# Side-chain swaps in a nanobody against a DUF4377 protein

The target is a DUF4377 domain-containing protein from Bacteroidota.

Target sequence: MRNFILILTAITLASVTCNREGESCHRKITIINHSTNSIVQALNIKNAAGKCFLTGSILLPEEIYEYTNRSCFEDILSAGETFEFYLIDPNHYNTPGIFYDCDSIEIKNTILKHYLLTLDELKSINFTVNYP

Starting nanobody (both chains are numbered sequentially): EVQLVESGGGLVQTGGSLRLSCTASGSISIFYAMGWYRQVPGTQYELVAGIANNGRTVYEDSVKGRFTISRDNAKNTLYLQMNSLKPEDTGMYYCAGFNYRGRGISWGQGTQVTVSS

Backbone model:
Amino acid sequence: MRNFILILTAITLASVTCNREGESCHRKITIINHSTNSIVQALNIKNAAGKCFLTGSILLPEEIYEYTNRSCFEDILSAGETFEFYLIDPNHYNTPGIFYDCDSIEIKNTILKHYLLTLDELKSINFTVNYP
Amino acid sequence: EVQLVESGGGLVQTGGSLRLSCTASGSISIFYAMGWYRQVPGTQYELVAGIANNGRTVYEDSVKGRFTISRDNAKNTLYLQMNSLKPEDTGMYYCAGFNYRGRGISWGQGTQVTVSS
Repeated sequence: MRNFILILTAITLASVTCNREGESCHRKITIINHSTNSIVQALNIKNAAGKCFLTGSILLPEEIYEYTNRSCFEDILSAGETFEFYLIDPNHYNTPGIFYDCDSIEIKNTILKHYLLTLDELKSINFTVNYP
Repeated sequence: EVQLVESGGGLVQTGGSLRLSCTASGSISIFYAMGWYRQVPGTQYELVAGIANNGRTVYEDSVKGRFTISRDNAKNTLYLQMNSLKPEDTGMYYCAGFNYRGRGISWGQGTQVTVSS
């Protein structure tokens, strides 16, 4: 069972809103496009019924995208759950901000990479996804 | 960094209405999409409604027809009009903005909605 992870970004003035990235609590996943082509990073967004939607944005060569989360990934991925996102060919995903059904044939034909990352996998890559 | 601040939550009776607001510290045009999420304590976060920069909307099935997401670019504000509220709509509601580049998702602090039977 895969869940869309809600991400909290906060500017802290107090310990209650602590946003420090640390060894026991990671709230950020970094995606880096090392290829010579633009790609689209797309989050898997799910409703309460588990229906999957994609929305995303273009990532130019050598650009960085940061997914930030309200809760620590250590807390929400602990039982083998995965953080899920897609890299999509921008030549077929030319309208950013559109919500796509994950199961549509247009989307299936444009996926460059589908990531299903467990906490252990994220740790092994230091919460940094290098594409390709 | 653009900050998001939710308001408009509160205690309301079944069948009542609330309007949530999410005011940005800068232009919301930097987001390719925005959305409202909710969490019932002890449960996972769920998307309630989303709106893309081209105006397309999505809704969770259980709120479709009762909730309306909208945005006002001039006021840099995202809204959620919540009608015909039910006890199962109770939860903490969060505003989210999906950034184009350099910064993933901007989140608000949340506003509590409590619907009494």

All structures and outcomes here are computed predictions, not measurements.

## 1. Binder positions 58 and 100

In CDR2, Val58 packs against the target's Phe99. In CDR3, Tyr100 rests on target Pro96 and hydrogen-bonds through its backbone to Ser57. Would you expect histidine in place of Val58 and arginine in place of Tyr100 to help engagement?

Prediction: No, they should hinder it. No reliable pose emerges. Both swaps put more polar groups against nonpolar rings, so either could be responsible. The starting design remains the parent.

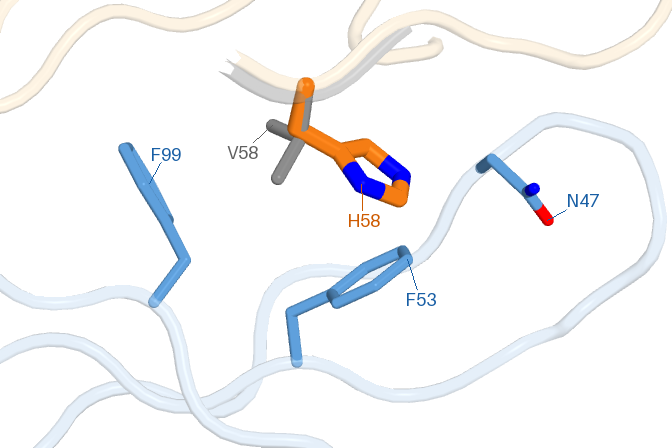
Histidine in place of Val58, overlaid on the parent's pose near target Asn47, Phe53 and Phe99, with the old side chain gray, the new orange and target residues blue. Only one of the repeated predictions is pictured each time, with dashes for its possible hydrogen bonds; the text counts only contacts that most of the models share.

## 2. Binder positions 53 and 98

Asn53 in CDR2 grazes the target's Pro96 and Gly97, while Phe98 in CDR3 lies against its Leu43 and Ile45. Does a variant with tryptophan in place of Asn53 and isoleucine in place of Phe98 outperform the parent?

Prediction: No, it underperforms and is dropped. Its placement is uncertain. Tryptophan may crowd the target loop, or branched isoleucine may fit poorly where a flat ring sat.

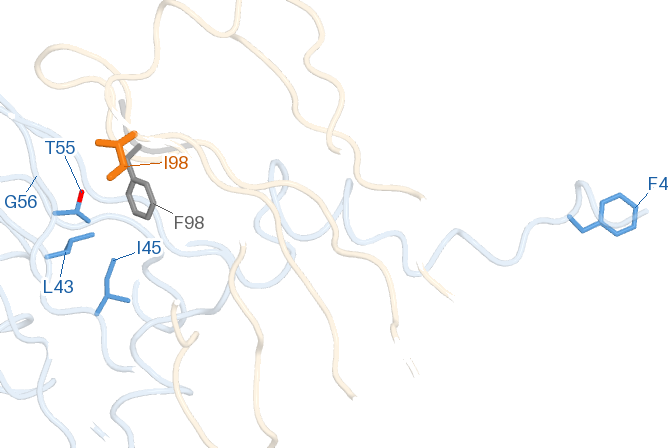
Isoleucine in place of Phe98, with target Leu43, Ile45 and Thr55.

## 3. Binder positions 99 and 105

In CDR3, Asn99's backbone hydrogen-bonds to the target's Tyr65, and Ile105 contacts its Leu43. Do arginine in place of Asn99 and proline in place of Ile105 reduce predicted affinity?

Prediction: No, they raise it, and this becomes the parent. The pose shifts: Arg99's backbone bonds to target Ser57, and Pro105 meets target Tyr67. Framework Gln44 gains contacts with target Ile76 and Thr82. The benefit may come from reseating the whole binder, and neither swap can claim it alone.

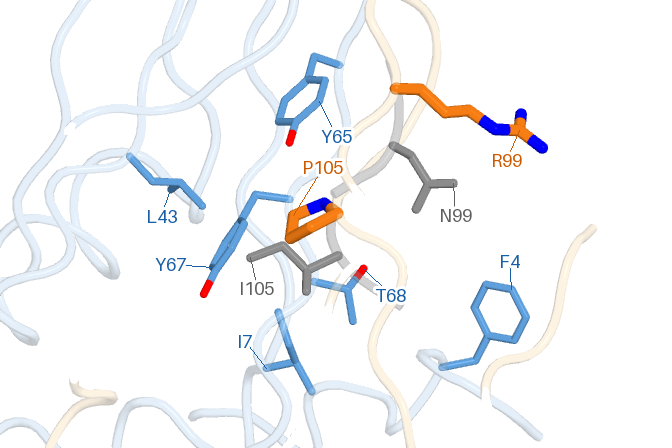
Proline in place of Ile105 and arginine in place of Asn99, with target Leu43, Tyr65 and Tyr67.

## 4. Binder positions 99 and 105

The next variant puts tyrosine in place of Arg99 and glutamine in place of Pro105, the residues touching target Ser57 and Tyr67. Up, down or flat for binding?

Prediction: Sharply down, with no dependable pose, so the parent stays. Arg99's bond uses its backbone, so its contacts don't explain why the side chain would matter. The pair may alter CDR3's shape.

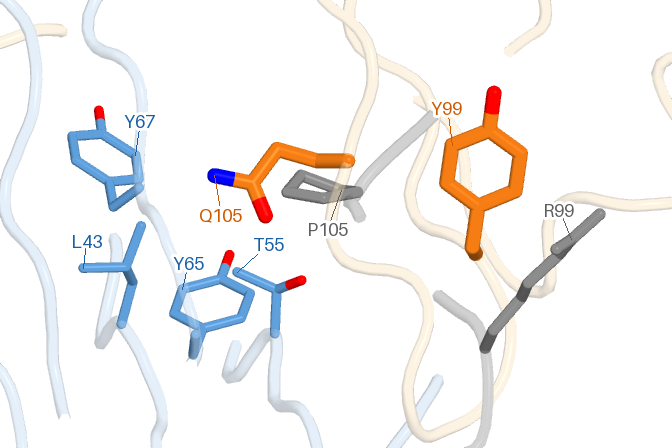
Glutamine in place of Pro105 and tyrosine in place of Arg99, with target Leu43, Thr55, Tyr65 and Tyr67.

## 5. Binder positions 32 and 50

Tyr32 in CDR1 hydrogen-bonds to the target's Gly56 backbone and Tyr93, and leans on its Ile98. Gly50 in CDR2 brushes target Phe99. Are alanine in place of Tyr32 and lysine in place of Gly50 predicted to strengthen or weaken binding?

Prediction: They weaken it greatly, leaving no trustworthy pose, and are dropped. Alanine removes a broad contact surface, while a long, charged lysine may not fit where glycine sat.

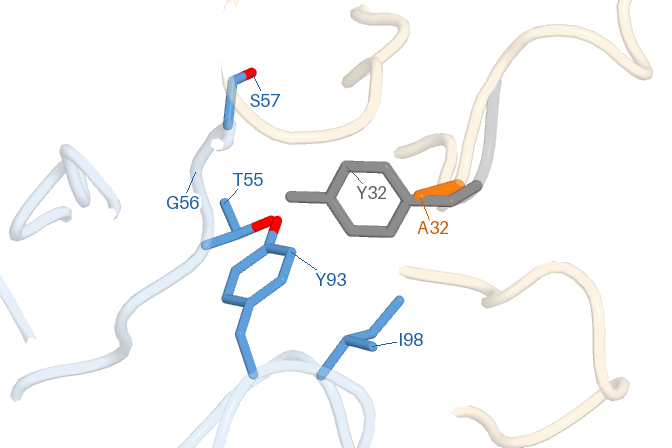
Alanine in place of Tyr32, overlaid on the parent's pose near target Gly56, Tyr93 and Ile98.

## 6. Binder positions 32 and 100

Tyr32 still touches target Gly56, Tyr93 and Ile98, and Tyr100 now pairs backbone to backbone with target Ile58. What happens to binding with glutamine in place of Tyr32 and asparagine in place of Tyr100?

Prediction: It likely stays put, and the parent is kept. Gln32 settles against target Gly97, and Asn100 preserves the backbone bond, which needs no particular side chain. Neither ring seems essential here.

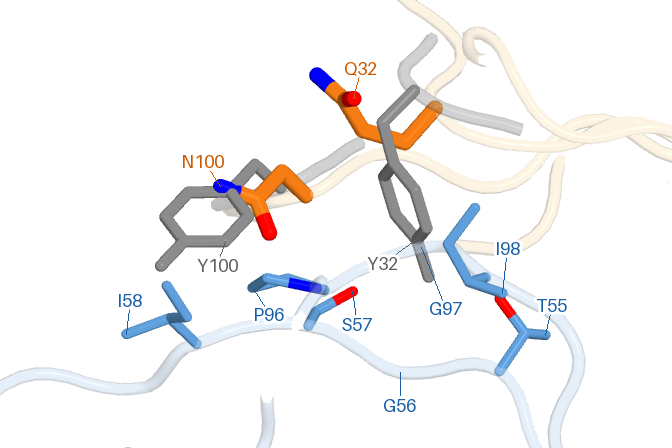
Glutamine in place of Tyr32 and asparagine in place of Tyr100, with target Gly56, Ile58 and Gly97.

## 7. Binder positions 32 and 56

Arg56 in CDR2 hydrogen-bonds to the target's Pro96 backbone and touches its Gly97, near Tyr32's contacts with target Tyr93 and Ile98. Would you expect arginine in place of Tyr32 and isoleucine in place of Arg56 to help?

Prediction: No, engagement seems unaffected, and the parent stands. Arg32 keeps a hydrogen bond to target Tyr93, while Ile56 only skims target Ile98. The binder's Ala52 picks up target Gly97, perhaps offsetting the loss.

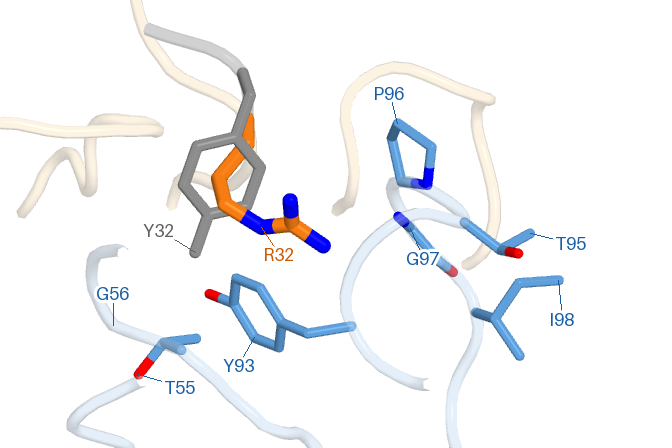
Arginine in place of Tyr32, with target Gly56, Tyr93 and Ile98.

## 8. Binder positions 58 and 101

Val58 sits against target Phe99. Arg101 in CDR3 lies along the target's Ile58 and Leu60 and forms a salt bridge with its Glu63. Do methionine in place of Val58 and aspartate in place of Arg101 outperform the parent?

Prediction: No, they fall far short and are discarded. No convincing complex forms. Aspartate would turn attraction to target Glu63 into repulsion, though the longer methionine may contribute.

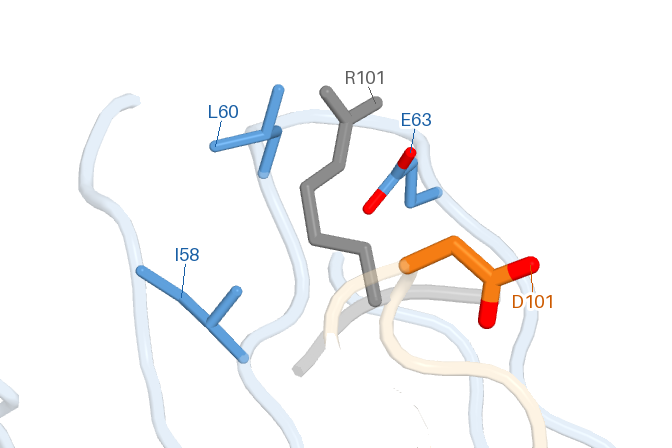
Aspartate in place of Arg101, overlaid on the parent's pose near target Ile58, Leu60 and Glu63.

## 9. Binder positions 51 and 52

In CDR2, Ile51 is marginally in contact with target Phe99, and Ala52 packs against target Ile98. Do tyrosine in place of Ile51 and serine in place of Ala52 reduce predicted affinity?

Prediction: No, they raise it, and both carry forward. Ser52 hydrogen-bonds to the target's Gly97 backbone, while Tyr51 stays peripheral. The binder's Ala33 and Tyr100 gain packing on the same target loop. A small hydroxyl plausibly suits exposed backbone, though the swaps are not separated.

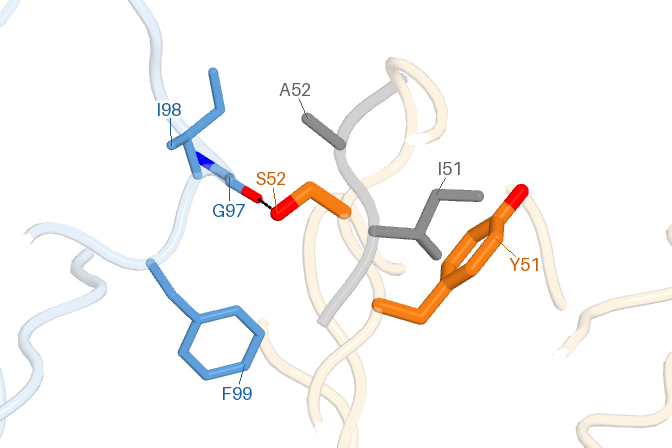
Serine in place of Ala52 and tyrosine in place of Ile51, with target Gly97, Ile98 and Phe99.

## 10. Binder position 104

Gly104 in CDR3 makes a backbone-to-backbone hydrogen bond with the target's Glu66. Up, down or flat with glutamine in place of Gly104?

Prediction: Far down, with no settled pose, so glycine stays. Approaching the target strand this closely may require glycine's flexibility or its lack of a side chain.

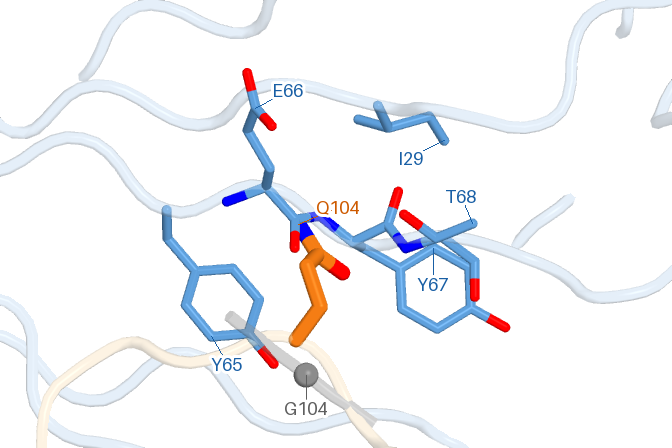
Glutamine in place of Gly104, overlaid on the parent's pose near target Tyr65, Glu66 and Tyr67.

## 11. Binder position 52

Ser52 hydrogen-bonds to the target's Gly97 backbone. Is threonine in place of Ser52 predicted to strengthen or weaken binding?

Prediction: It weakens it substantially, and serine stays. Thr52 packs against target Gly97, Ile98 and Phe99 but loses the hydrogen bond, and framework Gln44 lets go of target Ile76. The extra methyl probably keeps the hydroxyl from its partner, and added packing does not compensate.

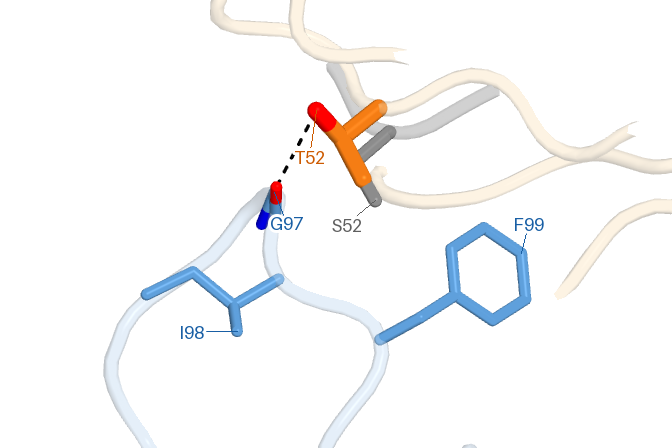
Threonine in place of Ser52, with target Gly97, Ile98 and Phe99.

## 12. Binder positions 32 and 98

Tyr32 now just brushes target Pro96 and Gly97, while Phe98 rests on target Ile45 and Thr55. What happens to binding with proline in place of both?

Prediction: It likely drops steeply, and the parent is retained. The binder has no clear placement. Proline restricts the backbone and removes its hydrogen-bond donor, which could distort either loop.

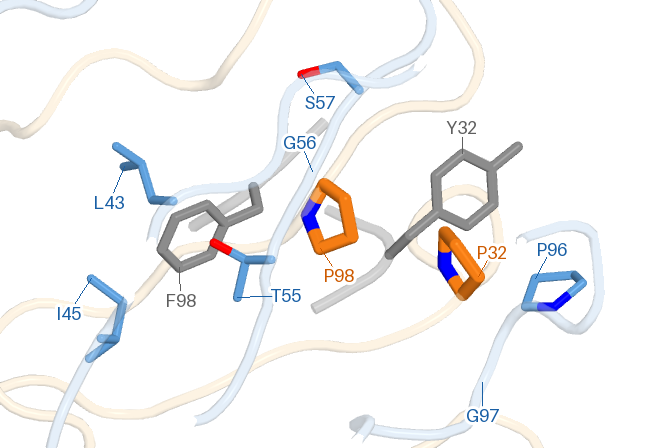
Proline in place of Tyr32 and Phe98, with target Ile45, Thr55, Pro96 and Gly97.

## 13. Binder position 102

Gly102 in CDR3 makes only glancing contact with the target's Tyr65. Would you expect methionine in place of Gly102 to help engagement?

Prediction: No, it should hinder it severely, so glycine stays. No credible pose appears. So light a contact cannot explain the loss, but the loop may need glycine to turn.

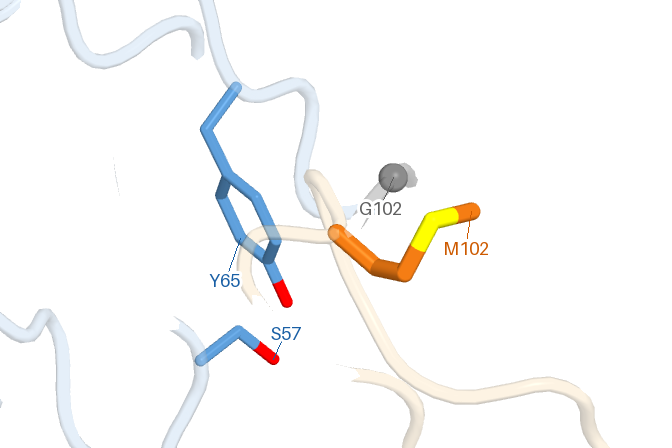
Methionine in place of Gly102, overlaid on the parent's pose near target Ser57 and Tyr65.

## 14. Binder position 52

Ser52 still holds its bond to target Gly97. Does phenylalanine in place of Ser52 outperform the parent?

Prediction: No, it does far worse and is set aside. The pose becomes unreliable. The ring cannot make serine's bond and, like threonine, is probably too bulky for a site that accepts alanine and serine.

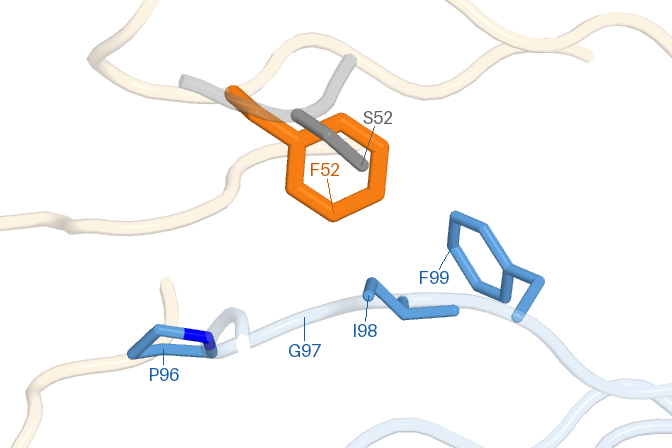
Phenylalanine in place of Ser52, with target Pro96, Gly97, Ile98 and Phe99.

## 15. Binder position 98

Phe98 contacts the target's Ile45 and Thr55. Does histidine in place of Phe98 reduce predicted affinity?

Prediction: No, it raises it, giving a new parent. His98 keeps the Thr55 contact, framework Leu47 takes over target Ile45, and Gly102 gains a backbone bond with target Ile58. A smaller, more polar ring may suit the threonine while letting its neighbors settle closer.

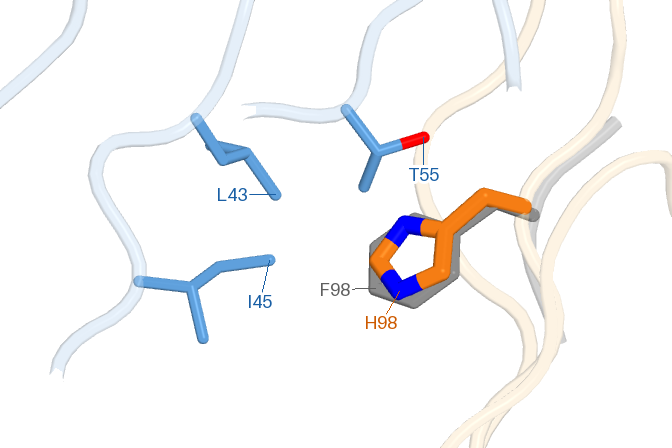
Histidine in place of Phe98, with target Leu43, Ile45 and Thr55.

## 16. Binder positions 32 and 105

Tyr32 packs against target Gly97, and Pro105 against target Leu43 and Tyr67. Up, down or flat with aspartate in place of Tyr32 and glutamate in place of Pro105?

Prediction: Up, and both swaps are kept. Neither acid makes much contact. Instead, the binder's Tyr100 gains packing on target Ser57 and Tyr93, Arg103 takes over Gly104's backbone bond with target Glu66, and Gly102 loses its bond. The benefit seems indirect, perhaps from CDR3 rearranging.

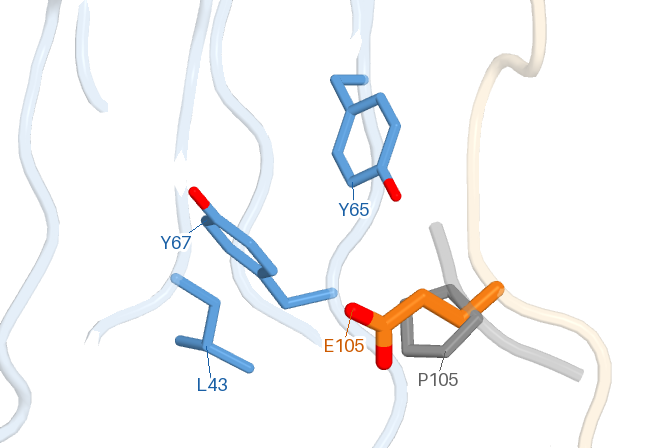
Glutamate in place of Pro105, with target Leu43, Tyr65 and Tyr67.

## 17. Binder positions 32 and 53

Asp32 grazes target Gly97, with which Asn53 shares a backbone hydrogen bond. Are glutamate in place of Asp32 and alanine in place of Asn53 predicted to strengthen or weaken binding?

Prediction: They weaken it markedly, and the parent stays. Glu32 reaches target Pro96, but Ala53 has no lasting contact, and Arg103 loses its bond to target Glu66. Asparagine may help position CDR2's backbone, though either swap could be responsible.

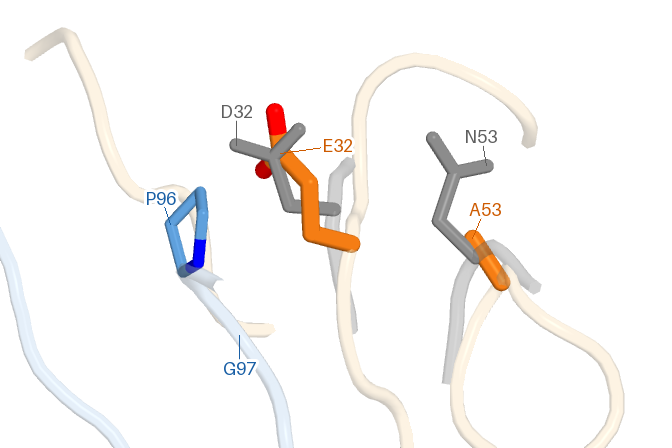
Glutamate in place of Asp32 and alanine in place of Asn53, with target Pro96 and Gly97.

## 18. Binder positions 32 and 103

Asp32 lightly touches target Gly97. Arg103 in CDR3 has a salt bridge with the target's Glu63 and a backbone bond with its Glu66. What happens with tyrosine in place of Asp32 and glutamine in place of Arg103?

Prediction: Binding likely stays level, and the parent is kept. Tyr32 spreads across target Thr55, Gly56, Ser57 and Gly97, but Gln103 gives up both of arginine's interactions, and Ser52 loses its hydrogen bond. Gains and losses may cancel.

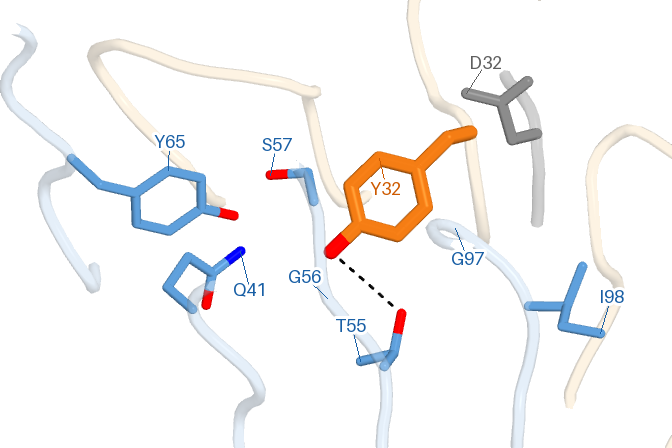
Tyrosine in place of Asp32, with target Thr55, Gly56, Ser57 and Gly97.

## What this target wants

The best design is variant 16, predicted to bind far better than the start, with a confidently modelled interface. It carries Asp32, Tyr51, Ser52, His98, Arg99 and Glu105.

Final sequence: EVQLVESGGGLVQTGGSLRLSCTASGSISIFDAMGWYRQVPGTQYELVAGYSNNGRTVYEDSVKGRFTISRDNAKNTLYLQMNSLKPEDTGMYYCAGHRYRGRGESWGQGTQVTVSS

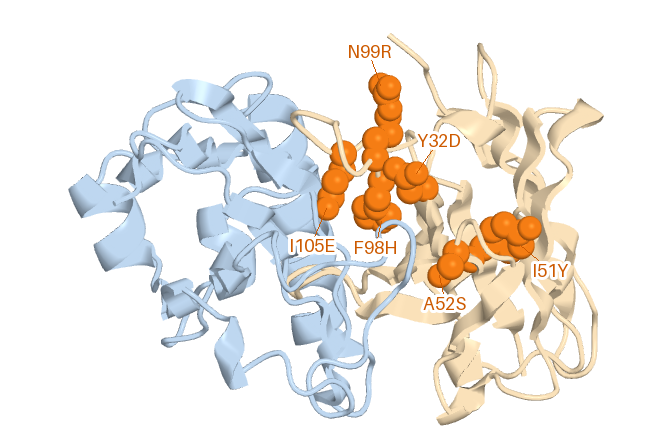
The final complex, with the target pale blue, the binder pale orange and side chains that differ from the start as orange spheres.

At the target's Gly97–Phe99 loop, the predictions favor a close fit. Binder position 52 prefers a small serine, which joins Asn53 in hydrogen-bonding to target Gly97. The binder's nonpolar Ala33, Leu47 and Val58 cover target Phe99.

Along the target's strands, they favor backbone bonds from binder positions 99, 100 and 103, with histidine at 98 against target Thr55. An arginine, at 101 or 103 depending on the pose, complements target Glu63. The framework extends the interface, with Tyr37 on target Ile45, Gln44 on Ile76 and Thr82, and Tyr94 and Gln109 on Arg70. Binder position 32 accepts several chemistries.

The clearest things to avoid are threonine or phenylalanine at binder position 52, methionine at 102 and glutamine at 104, each predicted to be very costly on its own. Aspartate at 101, lysine at 50, alanine or tryptophan at 53 and proline at 32 or 98 also look unfavorable, though each appears only alongside another swap.